User: The target is a lysozyme from Sternorrhyncha.

Target sequence: MMRDPSGQRFLTCAAAAVLLLIASWSSTTTTAGRYVSNLNGNCIRCLCYASTLCNMTVGCLRGYCGPYYLYRDYWREAGQLVLPDDDPDRDQAFVDCALNVECAQKVVENYMVKWGRDCNKDGVTDCDDYARIHFNGREDCSAIENTNFWRRYETCRPVNNRGKFN

Starting nanobody, numbered sequentially along its chain: QVQLVESGGGSVQAGGSLRLSCAASGSNFRLYDMGWYRQAPGKQRELVAAIFRFGGTEYADFVKGRFTISRDNAKNTVYLQMNSLKPEDTAVYYCKAILSDPVSGESEYEYWGQGTQVTVSS

The two are predicted to dock like this:
């Protein structure tokens, strides 16, 4: 049981407590469980395939690492996930996570939880959007239809309901 | 599509400095690795410096710490600060943007600027 710490007076706490409770309630309406619609296992596999053909041996080249072809800012913006018992401040933590397919997959999932949106403006946030975000990064929804990434994605891409049941 | 326009070239005495700028227009500047190349008359175009979109850099051996490449993604601009210039640095300097494909191992898209002349006199 926490009593008022020795430096806090009841008279000032009454007014402050009311204001804090109001602010607290106002702030809780914005983030009740981010839902990432249509980000399923088939979608995630297709992002991997589009990136590197899901090549588990790709290593690192010019700061891009692993089967999802991740880079340090992507990983940082997804929450700096690490392998068990690793330290996100360790310089190699990003590389070790990106080269591990399960860790890298979680990075992609977290990235899309944070930054997923309807990029192609078809009224649905789905894997077509996540592919654009994965390729372009969180700040750019530009069309990527004439890239090798997109061509590979389309070969793999899950069927959606824009013309057909999945 | 990326369009690249170089500026900042000119004539300078040996030992002097110049700062080149490459303004990029078009979408997706943040996704491109950027580079400066140079070509002297009768020579092949050669890499001077590269800066990757995540901020890593590479320099040609002849730079020997004299040049610094940097990028400002907010302004869609790449810079080459050139110090301690020598007459052999005289060349047309070109900006390049590259989108690589890790599956093919080759550049998927390459865009070049028109170049800016740098002349270093003795």
């Amino acid at each position: 049981m926490m009593r008022d710490p020795s430096g806090q007076r009841f008279l000032t706490c009454a007014a402050a407590a009311v204001l804090l409770l109001i602010a607290s309630w106002s702030s809780t309406t914005t983030t009740a469980g981010r839902y990432v619609s249509n980000l399923n296992g088939n979608c995630i596999r297709c992002l991997c395939y589009a990136s590197t053909l899901c090549n588990m041996t790709v290593g690192c080249l010019r700061g891009y690492c692993g089967p999802y072809y991740l880079y340090r800012d992507y990983w940082r913006e997804a929450g700096q996930l690490v392998l068990p018992d690793d330290d996100p401040d360790r310089d190699q933590a990003f590389v070790d996570c990106a080269l591990n397919v399960e860790c890298a997959q979680k990075v992609v999932e977290n990235y899309m939880v944070k930054w997923g949106r309807d990029c192609n403006k078809d009224g649905v946030t789905d894997c077509d959007d996540y592919a654009r975000i994965h390729f372009n990064g969180r700040e750019d929804c530009s069309a990527i239809e004439n890239t090798n990434f997109w061509r590979r994605y389309e070969t793999c891409r899950p069927v959606n309901n824009r013309g057909k049941f999945n | 599509q990326v369009q690249l326009v170089e500026s900042g070239g000119g004539s300078v005495q040996a030992g002097g400095s110049l700062r080149l700028s490459c303004a990029a227009s078009g979408s997706n500047f943040r996704l491109y690795d950027m580079g400066w190349y140079r070509q002297a008359p009768g020579k092949q175009r050669e890499l001077v410096a590269a800066i990757f979109r995540f901020g890593g850099t590479e320099y040609a051996d002849f730079v020997k710490g004299r040049f610094t490449i940097s990028r400002d993604n907010a302004k869609n601009t790449v810079y080459l600060q050139m110090n301690s210039l020598k007459p052999e640095d005289t060349a047309v300097y070109y900006c390049k943007a590259i989108l690589s494909d890790p599956v093919s191992g080759e550049s998927e898209y390459e865009y070049w600027g028109q170049g800016t002349q740098v002349t270093v006199s003795s």

Reply: All structures and binding effects discussed here are computed, not measured.

User: Is the binder mutation pair Phe54→His + Asp101→Gly expected to enhance or reduce affinity?

Reply: It is expected to reduce it. In CDR2, His54 keeps phenylalanine's contact with target Tyr64 and adds Tyr71. In CDR3, however, glycine gives up Asp101's hydrogen bond to target Asn148 and salt bridge to Arg152. The binder shifts, its Glu106 taking over those partners while its Glu108 loses its hold. Removing the aspartate is a plausible cause, though the mutations are not separated. The starting nanobody remains the parent sequence.

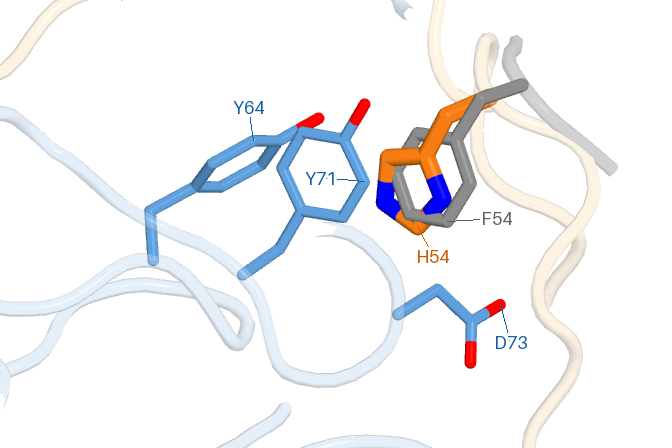
Phe54→His near target Tyr64, Tyr71 and Asp73, with the old binder overlaid on the new pose, the old side chain gray, the new one orange and target residues blue. In every panel, a dashed line is a polar contact in that particular model; the text goes by what most predictions agree on, which may be fewer bonds.

User: Should Ser27→Val + Val103→Ser be considered a downgrade from the parent sequence?

Reply: Yes, a predicted downgrade, so it is dropped. Position 27 in CDR1 makes no lasting target contact either way. Val103 in CDR3 rests against target Thr52, Leu53 and Arg152. Serine still meets the first two, but hydrogen-bonds to the arginine instead. A small polar group may suit this partly greasy patch less well, and new salt bridges elsewhere do not rescue the candidate.

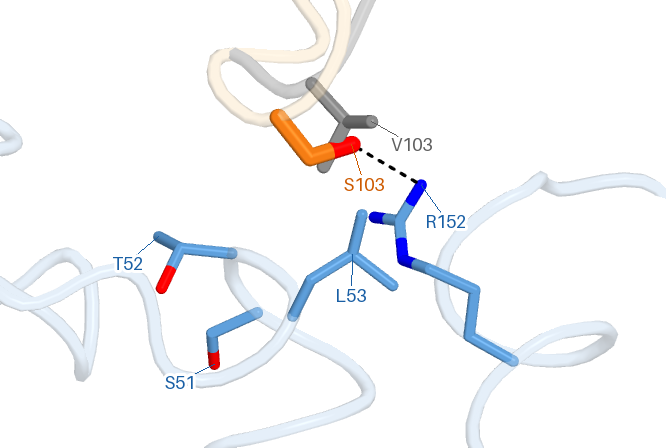
Val103→Ser beside target Ser51, Thr52, Leu53 and Arg152.

User: Is the binder improved by Ser27→Lys?

Reply: It appears not; predicted binding hardly changes. Neither side chain steadily engages the target, so the added charge presumably has no partner. Ser27 stays.

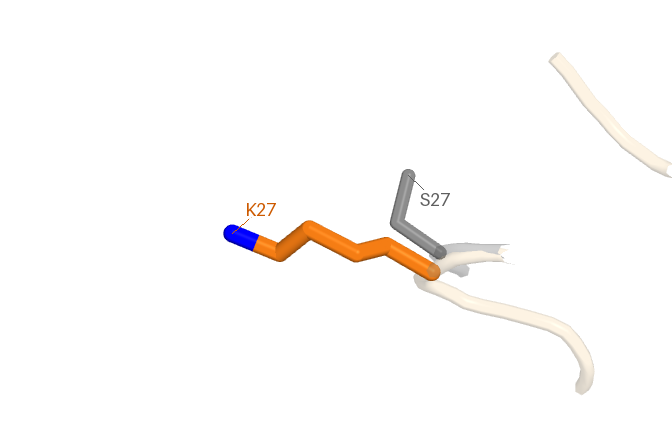
Ser27→Lys, with the old binder overlaid on the new pose and no target residue near enough to draw.

User: Is Phe54→Tyr expected to be affinity-enhancing or affinity-reducing?

Reply: It is expected to be neither. Tyrosine keeps the packing against target Tyr64, extends it to Arg62, Gly63 and Tyr71, and hydrogen-bonds to the Arg62 backbone. The cost of taking its hydroxyl out of water may cancel those gains. The parent sequence keeps Phe54.

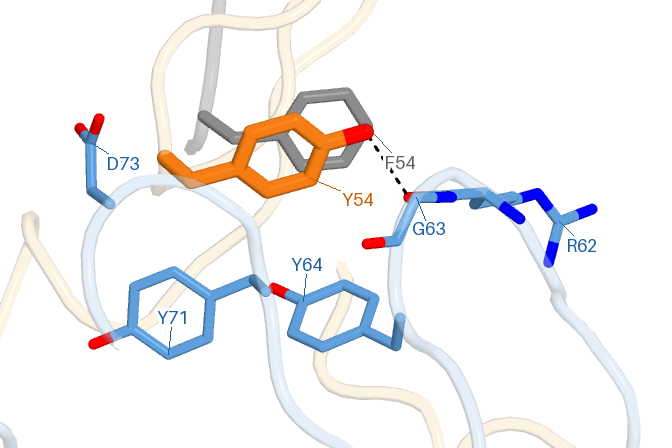
Phe54→Tyr among target Arg62, Gly63, Tyr64, Tyr71 and Asp73.

User: Would Arg53→Thr + Phe54→Ile count as a downgrade?

Reply: Yes, a large one in the predictions. In the parent's CDR2, Arg53 grazes target Tyr64 and Phe135, while Phe54 lies against Tyr64. The candidate cannot be placed reliably on the target, so its contacts are unknown. Losing the long cationic side chain, the aromatic ring or both could be responsible, and neither mutation is kept.

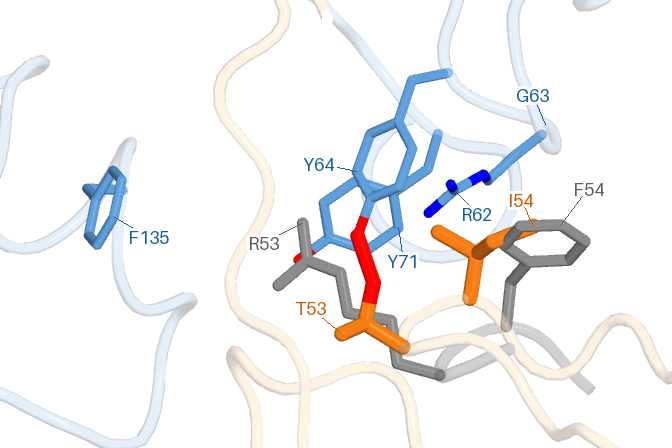
Arg53→Thr + Phe54→Ile with target Arg62, Gly63, Tyr64, Tyr71 and Phe135.

User: Does Asn28→His + Leu99→Met improve the binder?

Reply: Apparently not; modelled binding stays level, and the parent sequence stands. In CDR1, His28 brushes target Asp140 and Ser142 as asparagine does, plus Ala143. In CDR3, Leu99's packing against target Phe135 gives way to methionine's faint contact with Phe135 and Thr147. Binder Arg30 gains a salt bridge to target Asp140, so gains and losses may balance.

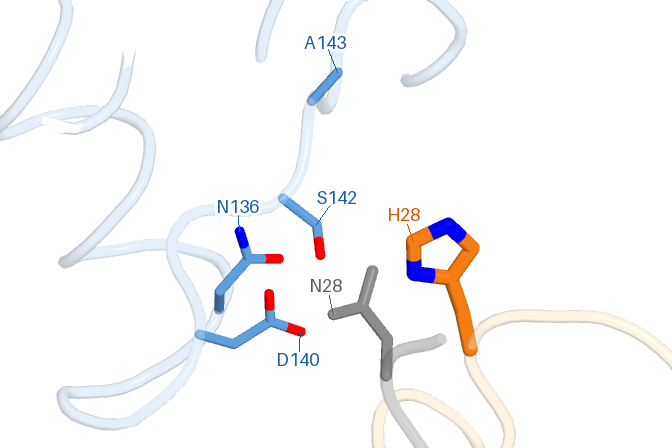
Asn28→His near target Asn136, Asp140, Ser142 and Ala143.

User: Is Asn28→His + Ser100→Thr expected to raise or lower affinity?

Reply: It is expected to raise it, and both mutations enter the parent sequence. Position 28 trades light contact with target Asp140 and Ser142 for light contact with Ser142 and Ala143. In CDR3, Ser100 skims target Arg62, whereas threonine has no consistent partner. These contacts do not explain the gain. Threonine's branching might steady the loop, but neither mutation can be credited alone.

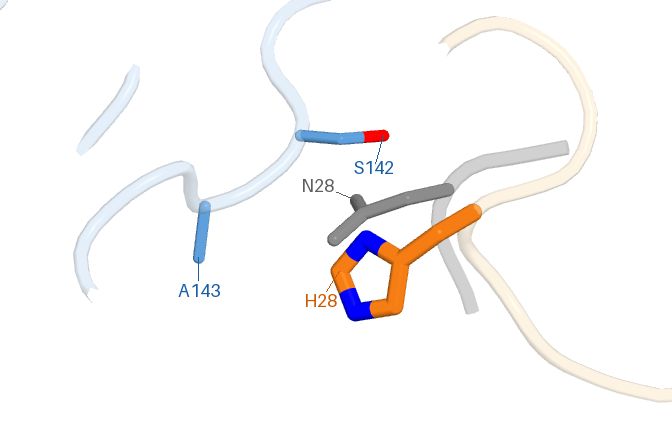
Asn28→His beside target Ser142 and Ala143, with the old binder overlaid on the new pose.

User: Should Leu99→Arg + Pro102→Gly be seen as a downgrade from this parent sequence?

Reply: Yes, a severe predicted downgrade, and it is discarded. Arg99 keeps leucine's packing against target Phe135 and adds hydrogen bonds to that residue's backbone and to Tyr64. Further along CDR3, Pro102 sits against target Tyr69, while glycine only grazes Ser51, Thr52 and Tyr69. The binder moves, losing contacts made by its Arg53, Phe54 and Asp101 and bringing its Arg30 near the like-charged target Arg138. A looser loop or the bulky new charge could drive that shift.

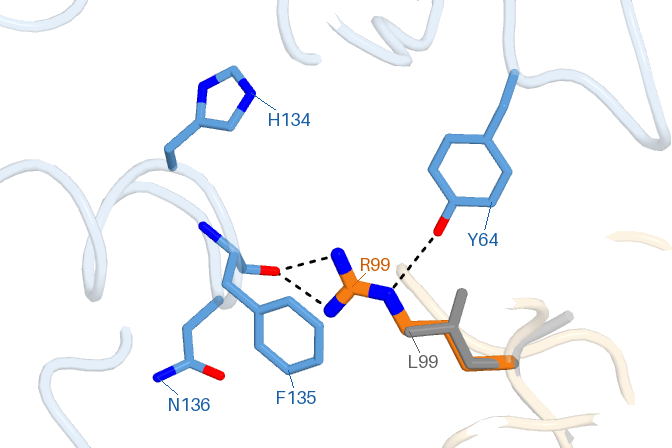
Leu99→Arg near target Tyr64, His134, Phe135 and Asn136, with the old binder overlaid on the new pose.

User: Is the binder improved by Glu108→Asp?

Reply: It appears not; computed binding worsens. Glu108 in CDR3 lies against target Thr147 and Asn148 and hydrogen-bonds to the Asn148 backbone. Aspartate keeps most of this and adds another bond to Asn148, but the pose changes. Despite some new contacts elsewhere, binder Asp101 and Tyr109 lose their hydrogen bonds to target Asn148 and Asn146, respectively. The shorter side chain probably pulls the loop out of register, and Glu108 stays.

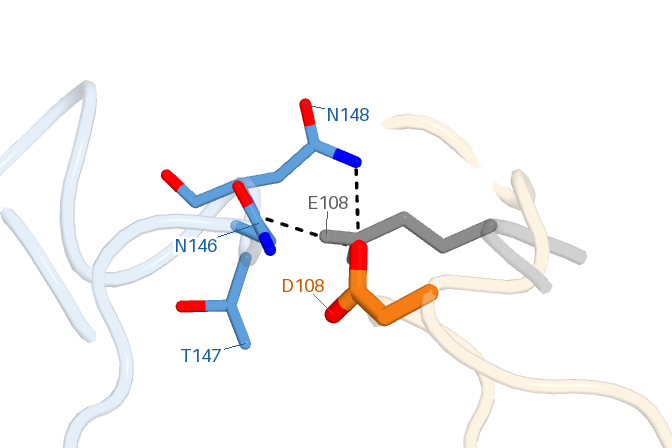
Glu108→Asp alongside target Asn146, Thr147 and Asn148.

User: Is Val103→Leu expected to enhance or reduce affinity?

Reply: It is expected to reduce it sharply. Valine nestles against target Thr52, Leu53 and Arg152, but with leucine no dependable binding arrangement emerges. The longer side chain may not fit, so the parent sequence keeps valine.

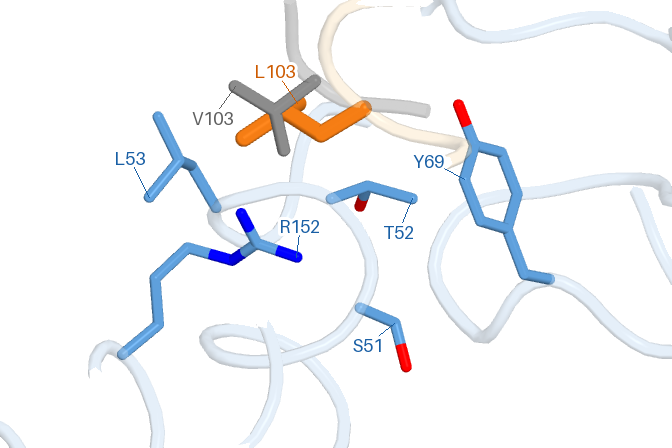
Val103→Leu with target Ser51, Thr52, Leu53, Tyr69 and Arg152.

User: Would Val103→Ile be a downgrade?

Reply: Yes, it is predicted to be a large one and is not kept. Isoleucine meets the same target Thr52, Leu53 and Arg152 as valine, so the contacts alone do not account for it. Together with serine and leucine, it suggests a site that prefers a nonpolar group but tolerates an extra carbon poorly.

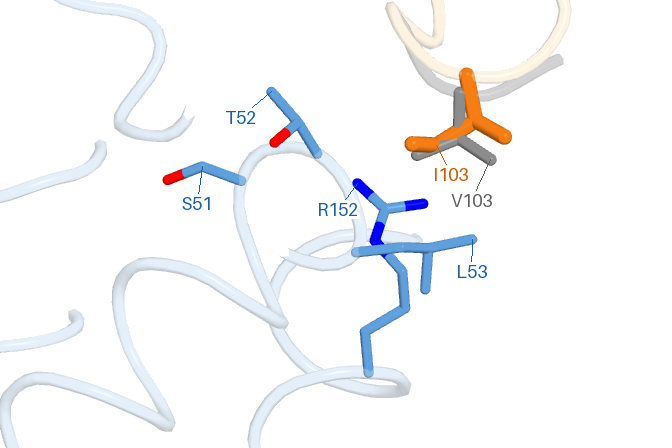
Val103→Ile beside target Ser51, Thr52, Leu53 and Arg152.

User: Does Phe52→Ile improve the binder?

Reply: It appears so; predicted binding strengthens, and Ile52 joins the parent sequence. This CDR2 position switches its packing from target Arg62 to Tyr64. Binder Asp33 also gains packing and a hydrogen bond with that tyrosine. The smaller, branched side chain may let the binder close around it, outweighing losses that include binder Arg30's salt bridge to target Glu139.

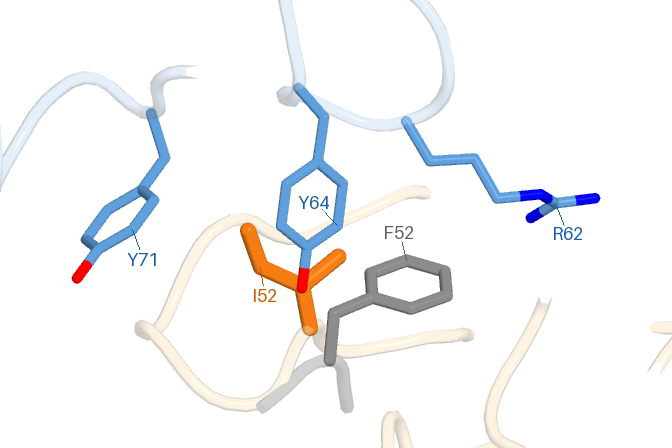
Phe52→Ile near target Arg62, Tyr64 and Tyr71.

User: Is Arg53→Leu + Phe54→Tyr expected to be affinity-enhancing or affinity-reducing?

Reply: It is expected to be strongly reducing, and is set aside. In the current parent, Arg53 lies against target Phe135 and hydrogen-bonds to its backbone, while Phe54 meets target Tyr64, Tyr71 and Asn136. The candidate has no trustworthy placement. Since Phe54→Tyr alone is neutral in an earlier parent, suspicion falls on Leu53, whose side chain cannot donate a hydrogen bond.

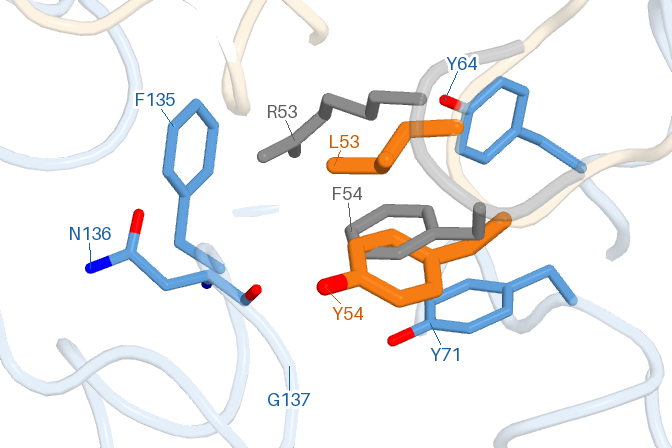
Arg53→Leu + Phe54→Tyr overlaid on the earlier design's pose, with target Tyr64, Tyr71, Phe135, Asn136 and Gly137.

User: Should Phe54→Trp + Pro102→Asn be considered a downgrade?

Reply: Yes, a steep one as modelled, so the parent sequence is unchanged. Trp54 keeps target Tyr64 and Tyr71 but exchanges Asn136 for Gly63. Asn102 retains proline's contact with target Tyr69 and adds hydrogen bonds to Arg152 and the Ser51 backbone. Meanwhile, binder Asp33 loses target Tyr64, and binder Arg53 stops packing against target Phe135. The larger ring, the loss of proline's rigidity or both may be at fault.

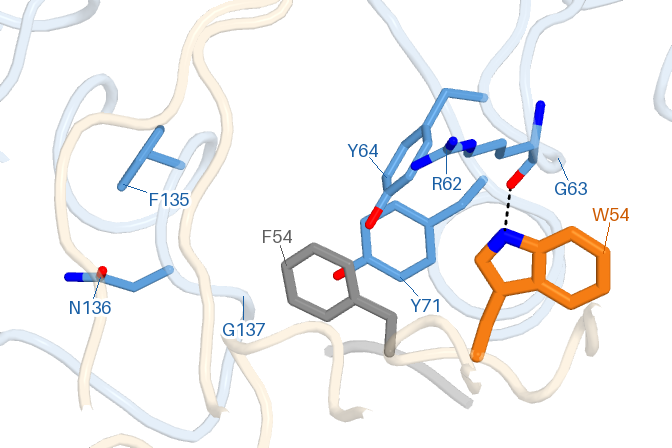
Phe54→Trp amid target Arg62, Gly63, Tyr64, Tyr71, Phe135, Asn136 and Gly137.

User: Is the binder improved by Pro102→Phe?

Reply: It appears not; predicted binding weakens, and proline stays. Phenylalanine keeps the contact with target Tyr69 and reaches Tyr64, but binder Glu58 loses its salt bridge to target Arg62. Proline's restraint on the loop may be worth more than extra aromatic surface.

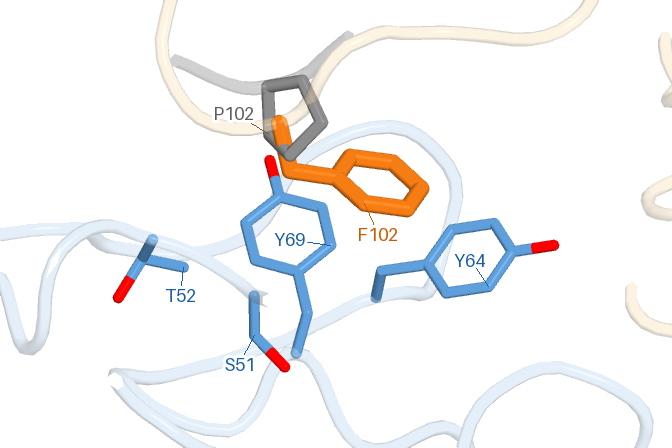
Pro102→Phe near target Ser51, Thr52, Tyr64 and Tyr69.

User: Which design comes out best overall?

Reply: The one carrying Asn28→His + Phe52→Ile + Ser100→Thr. It is predicted to bind far better than the starting nanobody, with a confidently modelled interface.

Final sequence: QVQLVESGGGSVQAGGSLRLSCAASGSHFRLYDMGWYRQAPGKQRELVAAIIRFGGTEYADFVKGRFTISRDNAKNTVYLQMNSLKPEDTAVYYCKAILTDPVSGESEYEYWGQGTQVTVSS

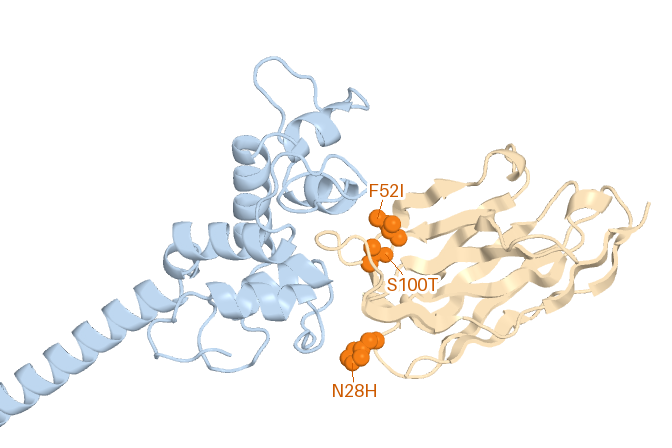
The whole final complex, with the target pale blue, the binder pale orange and side chains that differ from the start as orange spheres.

User: What does this target want from a binder?

Reply: In CDR3, the predictions favor a precise fit: nonpolar Leu99 against target Phe135, rigid Pro102 against target Tyr69, and compact Val103 against target Thr52, Leu53 and Arg152. Acidic Asp101 links target Asn148 and Arg152, while Glu108, with its full reach, and Tyr109 hydrogen-bond to the target backbone at Asn148 and Asn146.

In the other loops, they favor surrounding target Tyr64 with branched Ile52, aromatic Phe54 and hydrogen-bonding Asp33. Binder Leu31 and Arg53 hold target Phe135, and binder Arg30 and Glu58 pair with target Asp140 and Arg62. Binder His28 and Thr100 help as a pair despite little direct contact.

The predictions argue against enlarging Val103 or making it polar, shortening Glu108 and replacing Pro102. Removing Arg53 or Asp101 also looks risky, though that evidence comes from paired mutations. Extra hydrogen bonds or packing bring no assured gain in predicted affinity, especially when they displace existing contacts.